The target is the retroviral-type peptidase A2A from Crocosphaera watsonii.

Target sequence: MPVIIVDHTFLGNKTLDDLSLWVTPITLHNGEKKRTIQMLLDTGAQRTVISFDAQELLNLPTRGESLRGSGITGNSQYMVQNLDRLEIGSIVFSDIEILIGQLPKHFSRYQIDGILGGDILKNLTLILNYPEKRLRIEKQIVSC

Starting minibinder: SEEFVEVKVKMELNGVPVRVYLGYLTKEELEGWLRYFEKAIKGELPYVSEYTYQIMKKVAEKLKELIKEMN

Co-folded model of the target and the binder:
């Protein structure tokens, strides 16, 4: 049986309702630093990305390997850092690689500080209820 | 007469299962949701990611099919 790990509604959030953007709060850890940010769900992005603002709040290093990203905003440069933990509902991802870079300009207006990509989403099922603006995320049980 | 159709759309995008639920809809409501999704597809929202675009496109396709079946 699938396990529901996220179940919340955006009903009454006029800006997110109008944009059809599906976000979820994600808690990030770097050592003793802990911050919950809103992250956009985007299976079209191969890699999970956070904003420079989130980097600063988590005290992540400002120097590191750079990568050229694709699939998010075209050909952009991203910094690579390791993150101790990423929590989505009851699921924890430990010691993950995360990208840091410029998000679309409008994301800061909507307080979106990250994009949750396929690297995290690949073992989850997304359930989008448009009339109720309700997001459910289920964990799949892999039998092999 | 008022006919209702339950609208659930299952898809898989980049290996991730996605299910969209629109509820039990009359033909008029199907047409309303189709207009909503088509507005987003046409770029009338400030930002639509490729992921969001693909979801909305697949849902719009299903809505068109259902509307045809009700004629």
């Amino acid at each position: 049986m699938p396990v529901i790990i996220v179940d919340h509604t955006f009903l009454g959030n006029k800006t997110l309702d109008d944009l059809s953007l599906w976000v979820t709060p994600i808690t990030l850890h770097n050592g003793e630093k802990k911050r919950t940010i809103q992250m956009l769900l985007d299976t079209g992005a191969q890699r999970t990305v956070i904003s420079f603002d989130a980097q600063e709040l988590l005290n992540l290093p400002t120097r590191g390997e750079s990568l050229r990203g694709s699939g998010i905003t075209g050909n952009s440069q991203y910094m690579v850092q390791n993150l101790d933990r990423l929590e989505i509902g009851s699921i924890v991802f430990s010691d993950i690689e995360i990208l840091i870079g410029q998000l679309p300009k409008h994301f800061s207006r909507y307080q979106i500080d990250g994009i949750l990509g396929g690297d995290i989403l690949k073992n989850l099922t997304l359930i989008l209820n448009y009339p109720e603006k309700r997001l459910r995320i289920e964990k799949q049980i892999v039998s092999c | 007469s008022e006919e209702f159709v339950e609208v659930k759309v299952k898809m898989e995008l980049n290996g991730v299962p996605v299910r969209v639920y629109l509820g039990y809809l009359t033909k008029e409501e199907l047409e309303g949701w189709l207009r909503y999704f088509e507005k987003a597809i046409k770029g009338e929202l400030p930002y639509v990611s490729e992921y969001t675009y693909q979801i909305m496109k697949k849902v719009a396709e299903k809505l068109k099919e259902l509307i045809k079946e009700m004629n």

Every structure and outcome here comes from computational prediction, and none has been measured in an experiment.

Trial 1 changes the binder's leucine 45 to aspartate and tyrosine 51 to valine. Leu45, in a loop, grazes target Asp18, while Tyr51, on the second helix, rests against target Leu41, Asp42, Thr43 and Leu126. Following these mutations, predicted binding is enhanced, and the variant becomes the template, the best design so far and the base for further changes. Asp45 only brushes target Leu19, and Val51 only brushes target Asp42, Thr43 and Gly44. These sparser contacts do not explain the gain, and neither mutation can be credited alone.

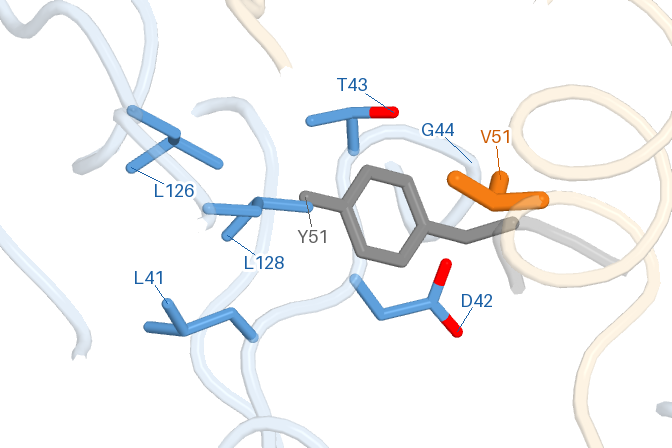
Tyrosine 51 to valine, with the old side chain gray, the new one orange, and target residues including Leu41, Asp42, Thr43 and Leu126 blue. Here and below, any dashes link polar atoms that lie close in one sampled model; the description keeps to bonds found in a majority of the models.

Trial 2 takes leucine 22 to tyrosine on the binder's second strand, where the leucine lies against target Tyr130. The prediction classes this mutant as strongly affinity-reducing. The binder can no longer be placed reliably, so there are no new contacts to read, but a longer, hydroxyl-tipped ring may fit poorly beside the target tyrosine.

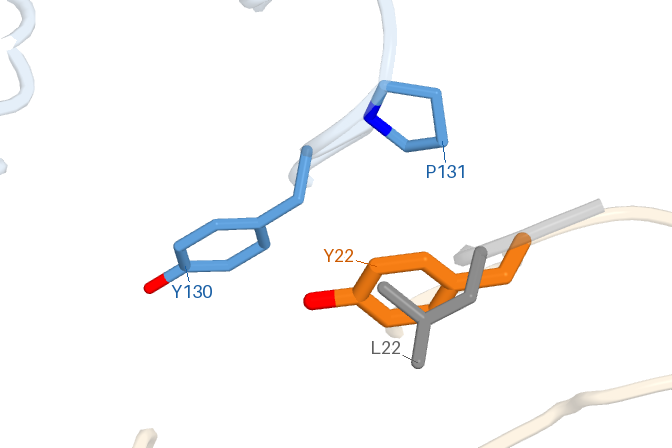
Leucine 22 to tyrosine, laid onto the template's pose beside target Tyr130 and Pro131.

Trial 3 combines valine 16 to aspartate with threonine 52 to glutamine. Val16, on the second strand, sits among target Thr43, Leu121 and Leu126, and Thr52, on the second helix, just reaches target Ser20. The pair is flagged for a large predicted loss of affinity. No dependable complex emerges. Burying a carboxylate between leucines is a plausible cause, although the glutamine may contribute.

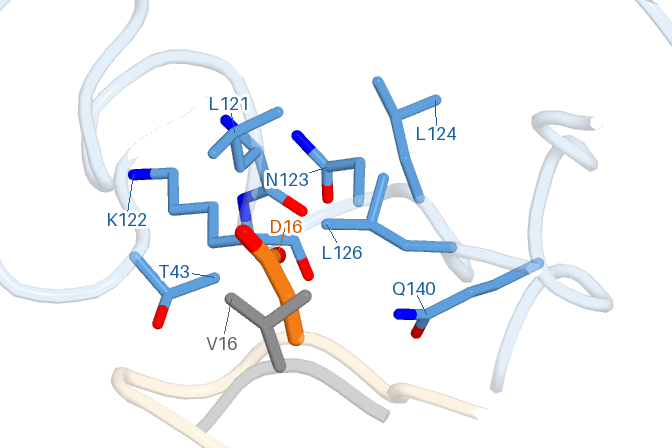
Valine 16 to aspartate, superimposed on the template's pose near target Thr43, Leu121 and Leu126.

Trial 4 changes valine 16 to tryptophan and tyrosine 21 to leucine. Val16 occupies that same largely nonpolar patch, while Tyr21, farther along the strand, touches target Asn129 and forms backbone hydrogen bonds with target Leu128 and Tyr130. Carrying both mutations, the binder is expected to interact far more weakly than the template. Its placement is uncertain. Tryptophan may overfill the valine's site, or leucine may support the paired strand less well than tyrosine.

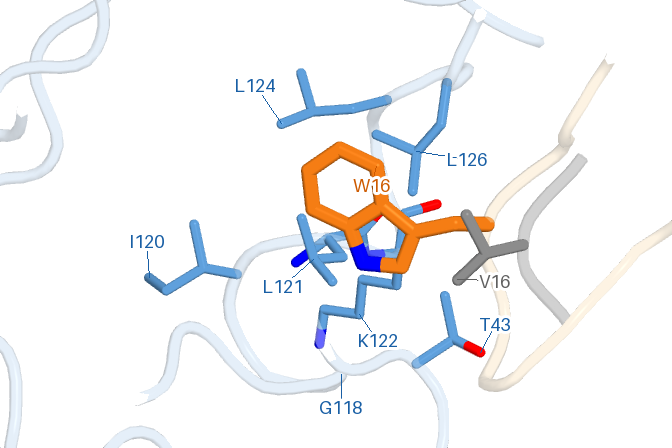
Valine 16 to tryptophan, overlaid on the template's pose with target Thr43, Leu121, Leu124 and Leu126.

Trial 5 turns tryptophan 33 to glutamate on the binder's first helix, where the indole lies against target Tyr130 and Pro131. The computed change in binding is a large decrease. No trustworthy bound arrangement remains, probably because a small, charged side chain cannot replace a broad aromatic face against those rings.

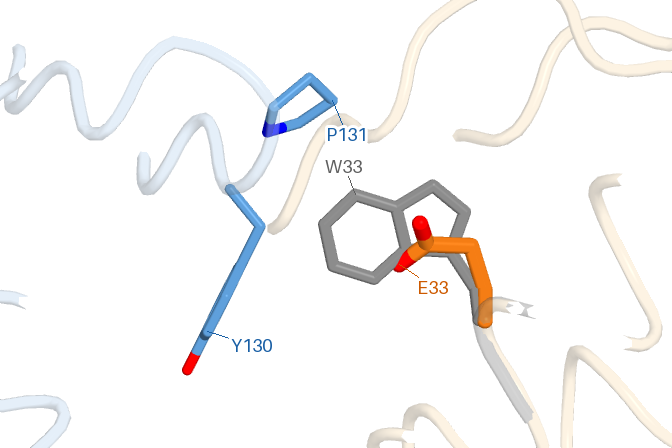
Tryptophan 33 to glutamate, set in the template's pose next to target Tyr130 and Pro131.

Trial 6 changes valine 18 to lysine. This second-strand valine nestles against target Leu126 and Leu128. With the mutation, predicted binding is sharply reduced. The binder finds no convincing position, and the likely cost is that of removing a charged amine from water to put it against leucines.

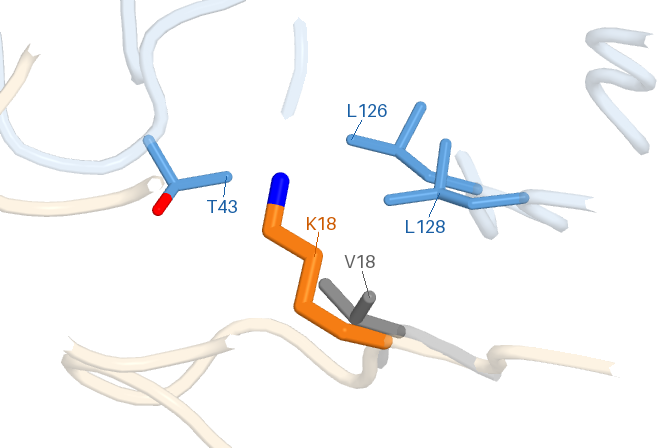
Valine 18 to lysine, laid onto the template's pose by target Thr43, Leu126 and Leu128.

Trial 7 puts the opposite charge against the same leucines, changing valine 18 to glutamate. This mutant is computed to be strongly affinity-reducing. Again the complex is unresolved. Since both charges fare badly, the site seems to need a nonpolar side chain, perhaps also one with valine's preference for strands.

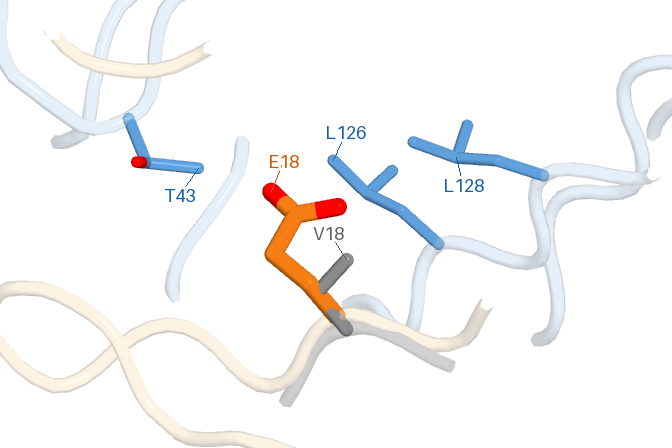
Valine 18 to glutamate, superimposed on the template's pose by target Thr43, Leu126 and Leu128.

Trial 8 takes valine 51 to methionine, replacing a residue that only skims target Asp42, Thr43 and Gly44. The prediction points to an affinity gain, and this becomes the template. Met51 fits against target Trp22, Leu41, Asp42, Thr43 and Leu126, with a backbone hydrogen bond to Asp42. Binder Tyr36 and Glu50 gain contact with target Tyr130 and Gly44 respectively, and binder Thr52 bonds to the backbone of target Ser20, though binder Val20 leaves target Leu128. The long, flexible methionine probably fills space that valine cannot reach.

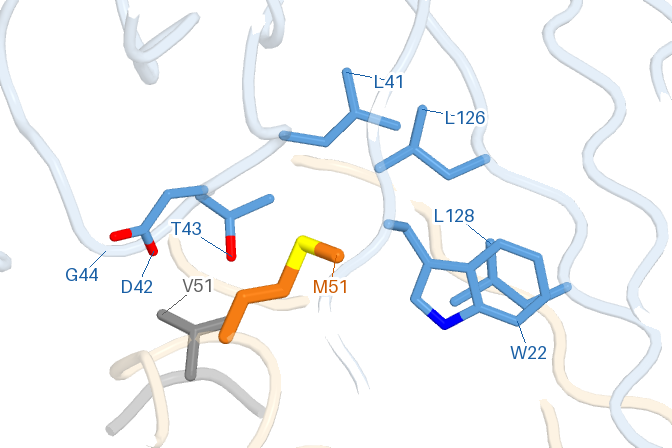
Valine 51 to methionine among target Trp22, Leu41, Asp42, Thr43 and Leu126.

Trial 9 pairs tyrosine 36 to asparagine with methionine 56 to glutamine. Tyr36, on the first helix, hydrogen-bonds to target Ser20 and leans on target Tyr130, while Met56, on the second, grazes that serine. With both changes, the modelled interaction roughly matches that of the template, which is kept. Asn36 makes no lasting contact, and Gln56 still grazes the serine, suggesting that the tyrosine's contacts are dispensable here.

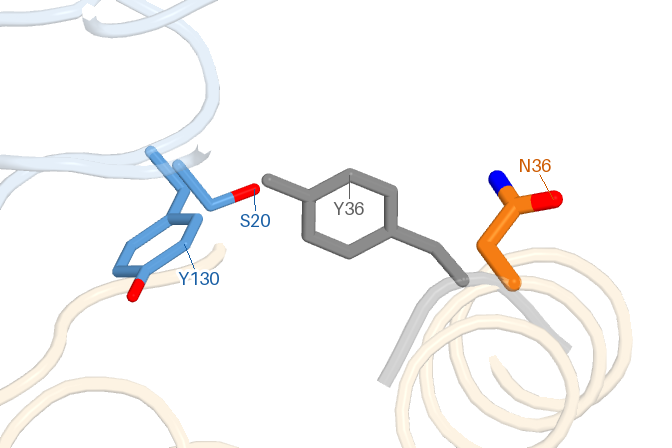
Tyrosine 36 to asparagine near target Ser20 and Tyr130.

Trial 10 changes aspartate 45 to asparagine and serine 49 to threonine, both in the loop between the binder's helices. Asp45 has no stable partner, and Ser49 lightly touches target Leu21, Leu40, Asp42 and Ile72. The computed change in binding is negligible, so the template stays. Asn45 now meets target Leu19, Thr49 meets target Asp42, and binder Tyr36 bonds to the backbone of target Asp17. Binder Met51, however, loses its contact with target Trp22 and its bond to target Asp42, so gains and losses may cancel.

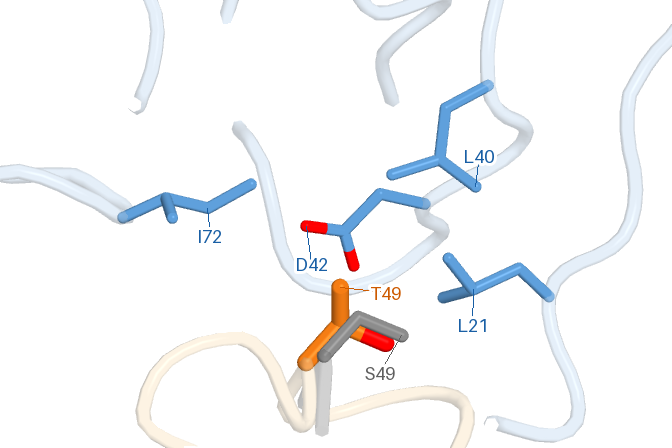
Serine 49 to threonine with target Leu21, Leu40, Asp42 and Ile72.

Trial 11 changes valine 20 to glutamate and tyrosine 21 to serine on the second strand. Val20 touches target Tyr130, and Tyr21 lies over target Asn129 while pairing with the target backbone on either side. After these mutations, predicted binding is greatly reduced. No reliable pose is found. The glutamate may bring charge into a nonpolar area, and serine may weaken the strand, but their effects cannot be separated.

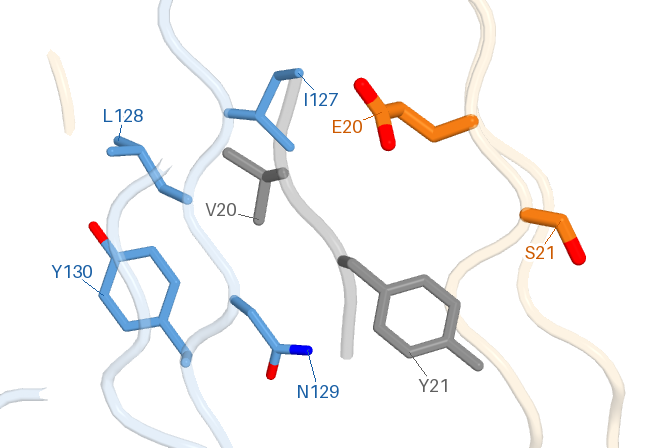
Valine 20 to glutamate and tyrosine 21 to serine, overlaid on the template's pose along target Ile127 through Tyr130.

Trial 12 changes only valine 20 to tryptophan, at the same contact with target Tyr130. The prediction puts this mutant in the strongly affinity-reducing class. The binder's position is again ill defined, perhaps because the bulky fused rings exceed the room available.

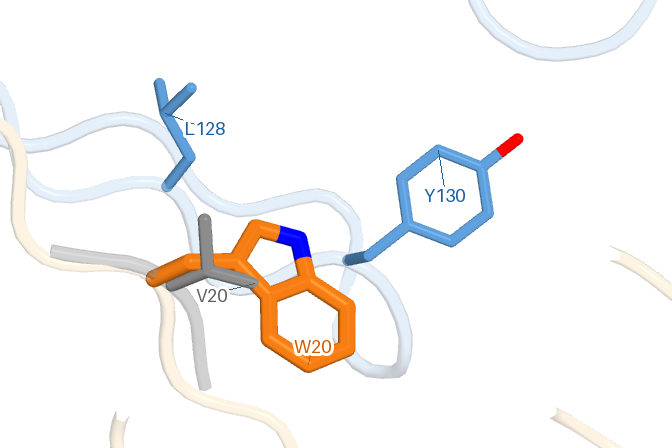
Valine 20 to tryptophan beside target Leu128 and Tyr130.

Trial 13 takes tryptophan 33 to phenylalanine, where the indole covers target Tyr130 and Pro131. The calculation flags a large loss of affinity. Phe33 scarcely reaches target Tyr130, and binder Tyr36 and Ile55 lose their packing on that ring too. Aromatic character alone appears insufficient, and tryptophan's full breadth may hold this cluster together.

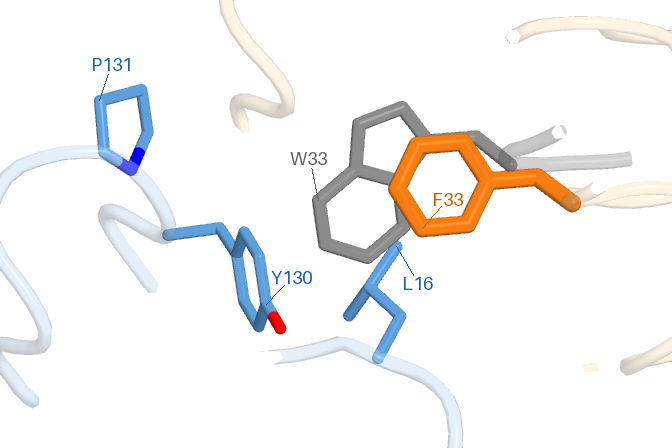
Tryptophan 33 to phenylalanine with target Leu16, Tyr130 and Pro131.

Trial 14 combines arginine 19 to glutamate with threonine 52 to isoleucine. Arg19, on the second strand, pairs with the backbone of target Leu126 and Leu128 and touches target Ile127. Thr52 contacts target Ser20 and bonds to its backbone. Carrying these mutations, the binder is predicted to hold about as well as the template, which stands. Glu19 keeps the arginine's contacts, probably because backbone pairing depends little on side-chain charge. Ile52 touches the serine without the hydrogen bond, and binder Met51 loses its contact with target Trp22 and its bond to target Asp42.

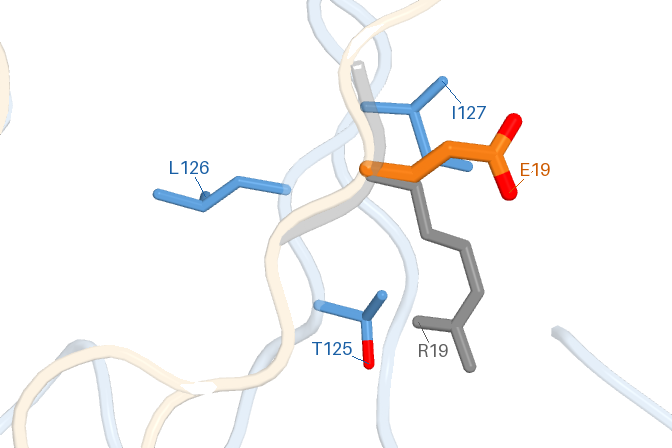
Arginine 19 to glutamate alongside target Thr125, Leu126 and Ile127.

Trial 15 changes valine 20 to phenylalanine and threonine 52 to serine, residues that touch target Tyr130 and Ser20 respectively. Computed binding shows essentially no change, and the template is retained. Phe20 lies instead against target Leu19, Trp22 and Leu128, and Ser52 bonds to the backbone of target Leu19 and Ser20. Among other shifts, binder Val18 trades target Leu128 for Trp22, and binder Trp33 trades target Pro131 for Leu19. The interface seems to rearrange around a single ring at position 20, at least with Ser52 present, for no net benefit.

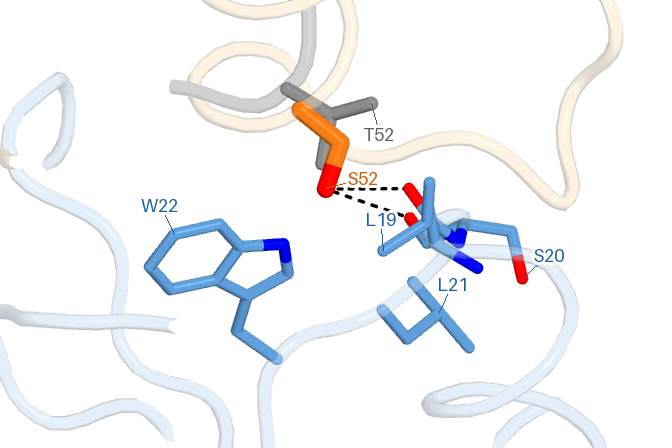
Threonine 52 to serine near target Leu19, Ser20, Leu21 and Trp22.

Trial 16 changes aspartate 45 to leucine, its starting identity, and methionine 56 to serine. Asp45 has no persistent contact, and Met56 only brushes target Ser20. Following these mutations, predicted binding is enhanced, and the variant becomes the template. Leu45 settles on target Leu19, while Ser56 has no steady partner. Binder Pro46 also gains target Leu19, and binder Tyr36 packs against target Ser20. Binder Tyr47 moves from target His106 to Pro104, while binder Pro17 and Ile55 lose target Gln140 and Tyr130 respectively. Nonpolar packing by the loop may help, but leucine is not tested alone, and trial 1 improves while removing it.

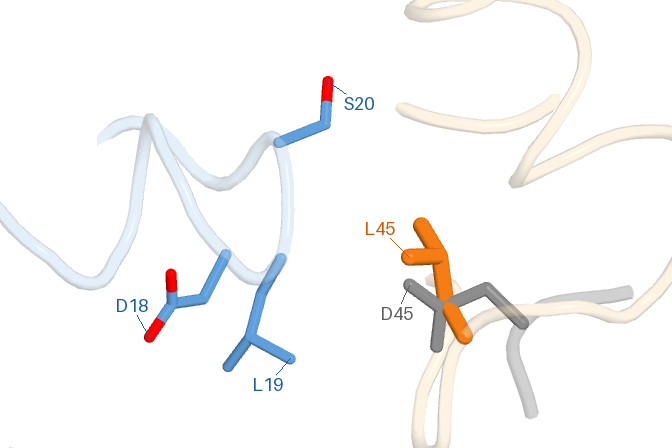
Aspartate 45 to leucine beside target Asp18, Leu19 and Ser20.

This template is the best design overall, with a confidently modelled interface and far better predicted binding than the start. Its net mutations are tyrosine 51 to methionine and methionine 56 to serine.

Final sequence: SEEFVEVKVKMELNGVPVRVYLGYLTKEELEGWLRYFEKAIKGELPYVSEMTYQISKKVAEKLKELIKEMN

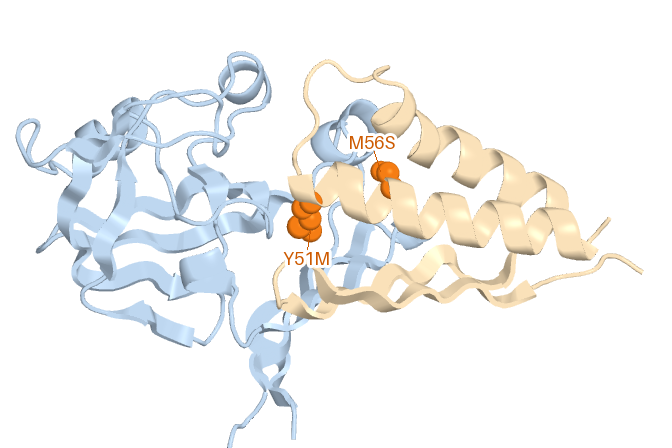
The final complex, with the target pale blue, the binder pale orange, and the changed side chains, Met51 and Ser56, as orange spheres.

The predictions favor a binder whose second strand pairs with the target backbone from Leu126 to Tyr130 and carries modestly sized nonpolar side chains: Val16, Val18, Val20 and Leu22. They disfavor charge at binder position 18, tryptophan at 20 and tyrosine at 22. Aspartate or tryptophan at 16, glutamate at 20 and replacement of Tyr21 also look risky, though that evidence comes only from paired mutations.

Beyond the strand, they favor the binder's full-sized Trp33 against target Tyr130 and Pro131, and methionine over valine at binder position 51, reaching target Leu41 through Thr43 and Leu126. Binder Leu45, on target Leu19, is favored in combination with Ser56. Binder positions 19, 36, 49 and 52 appear more forgiving in the combinations rated neutral, so well-fitted nonpolar packing around the paired strand seems to matter more to this target than any particular side-chain hydrogen bond.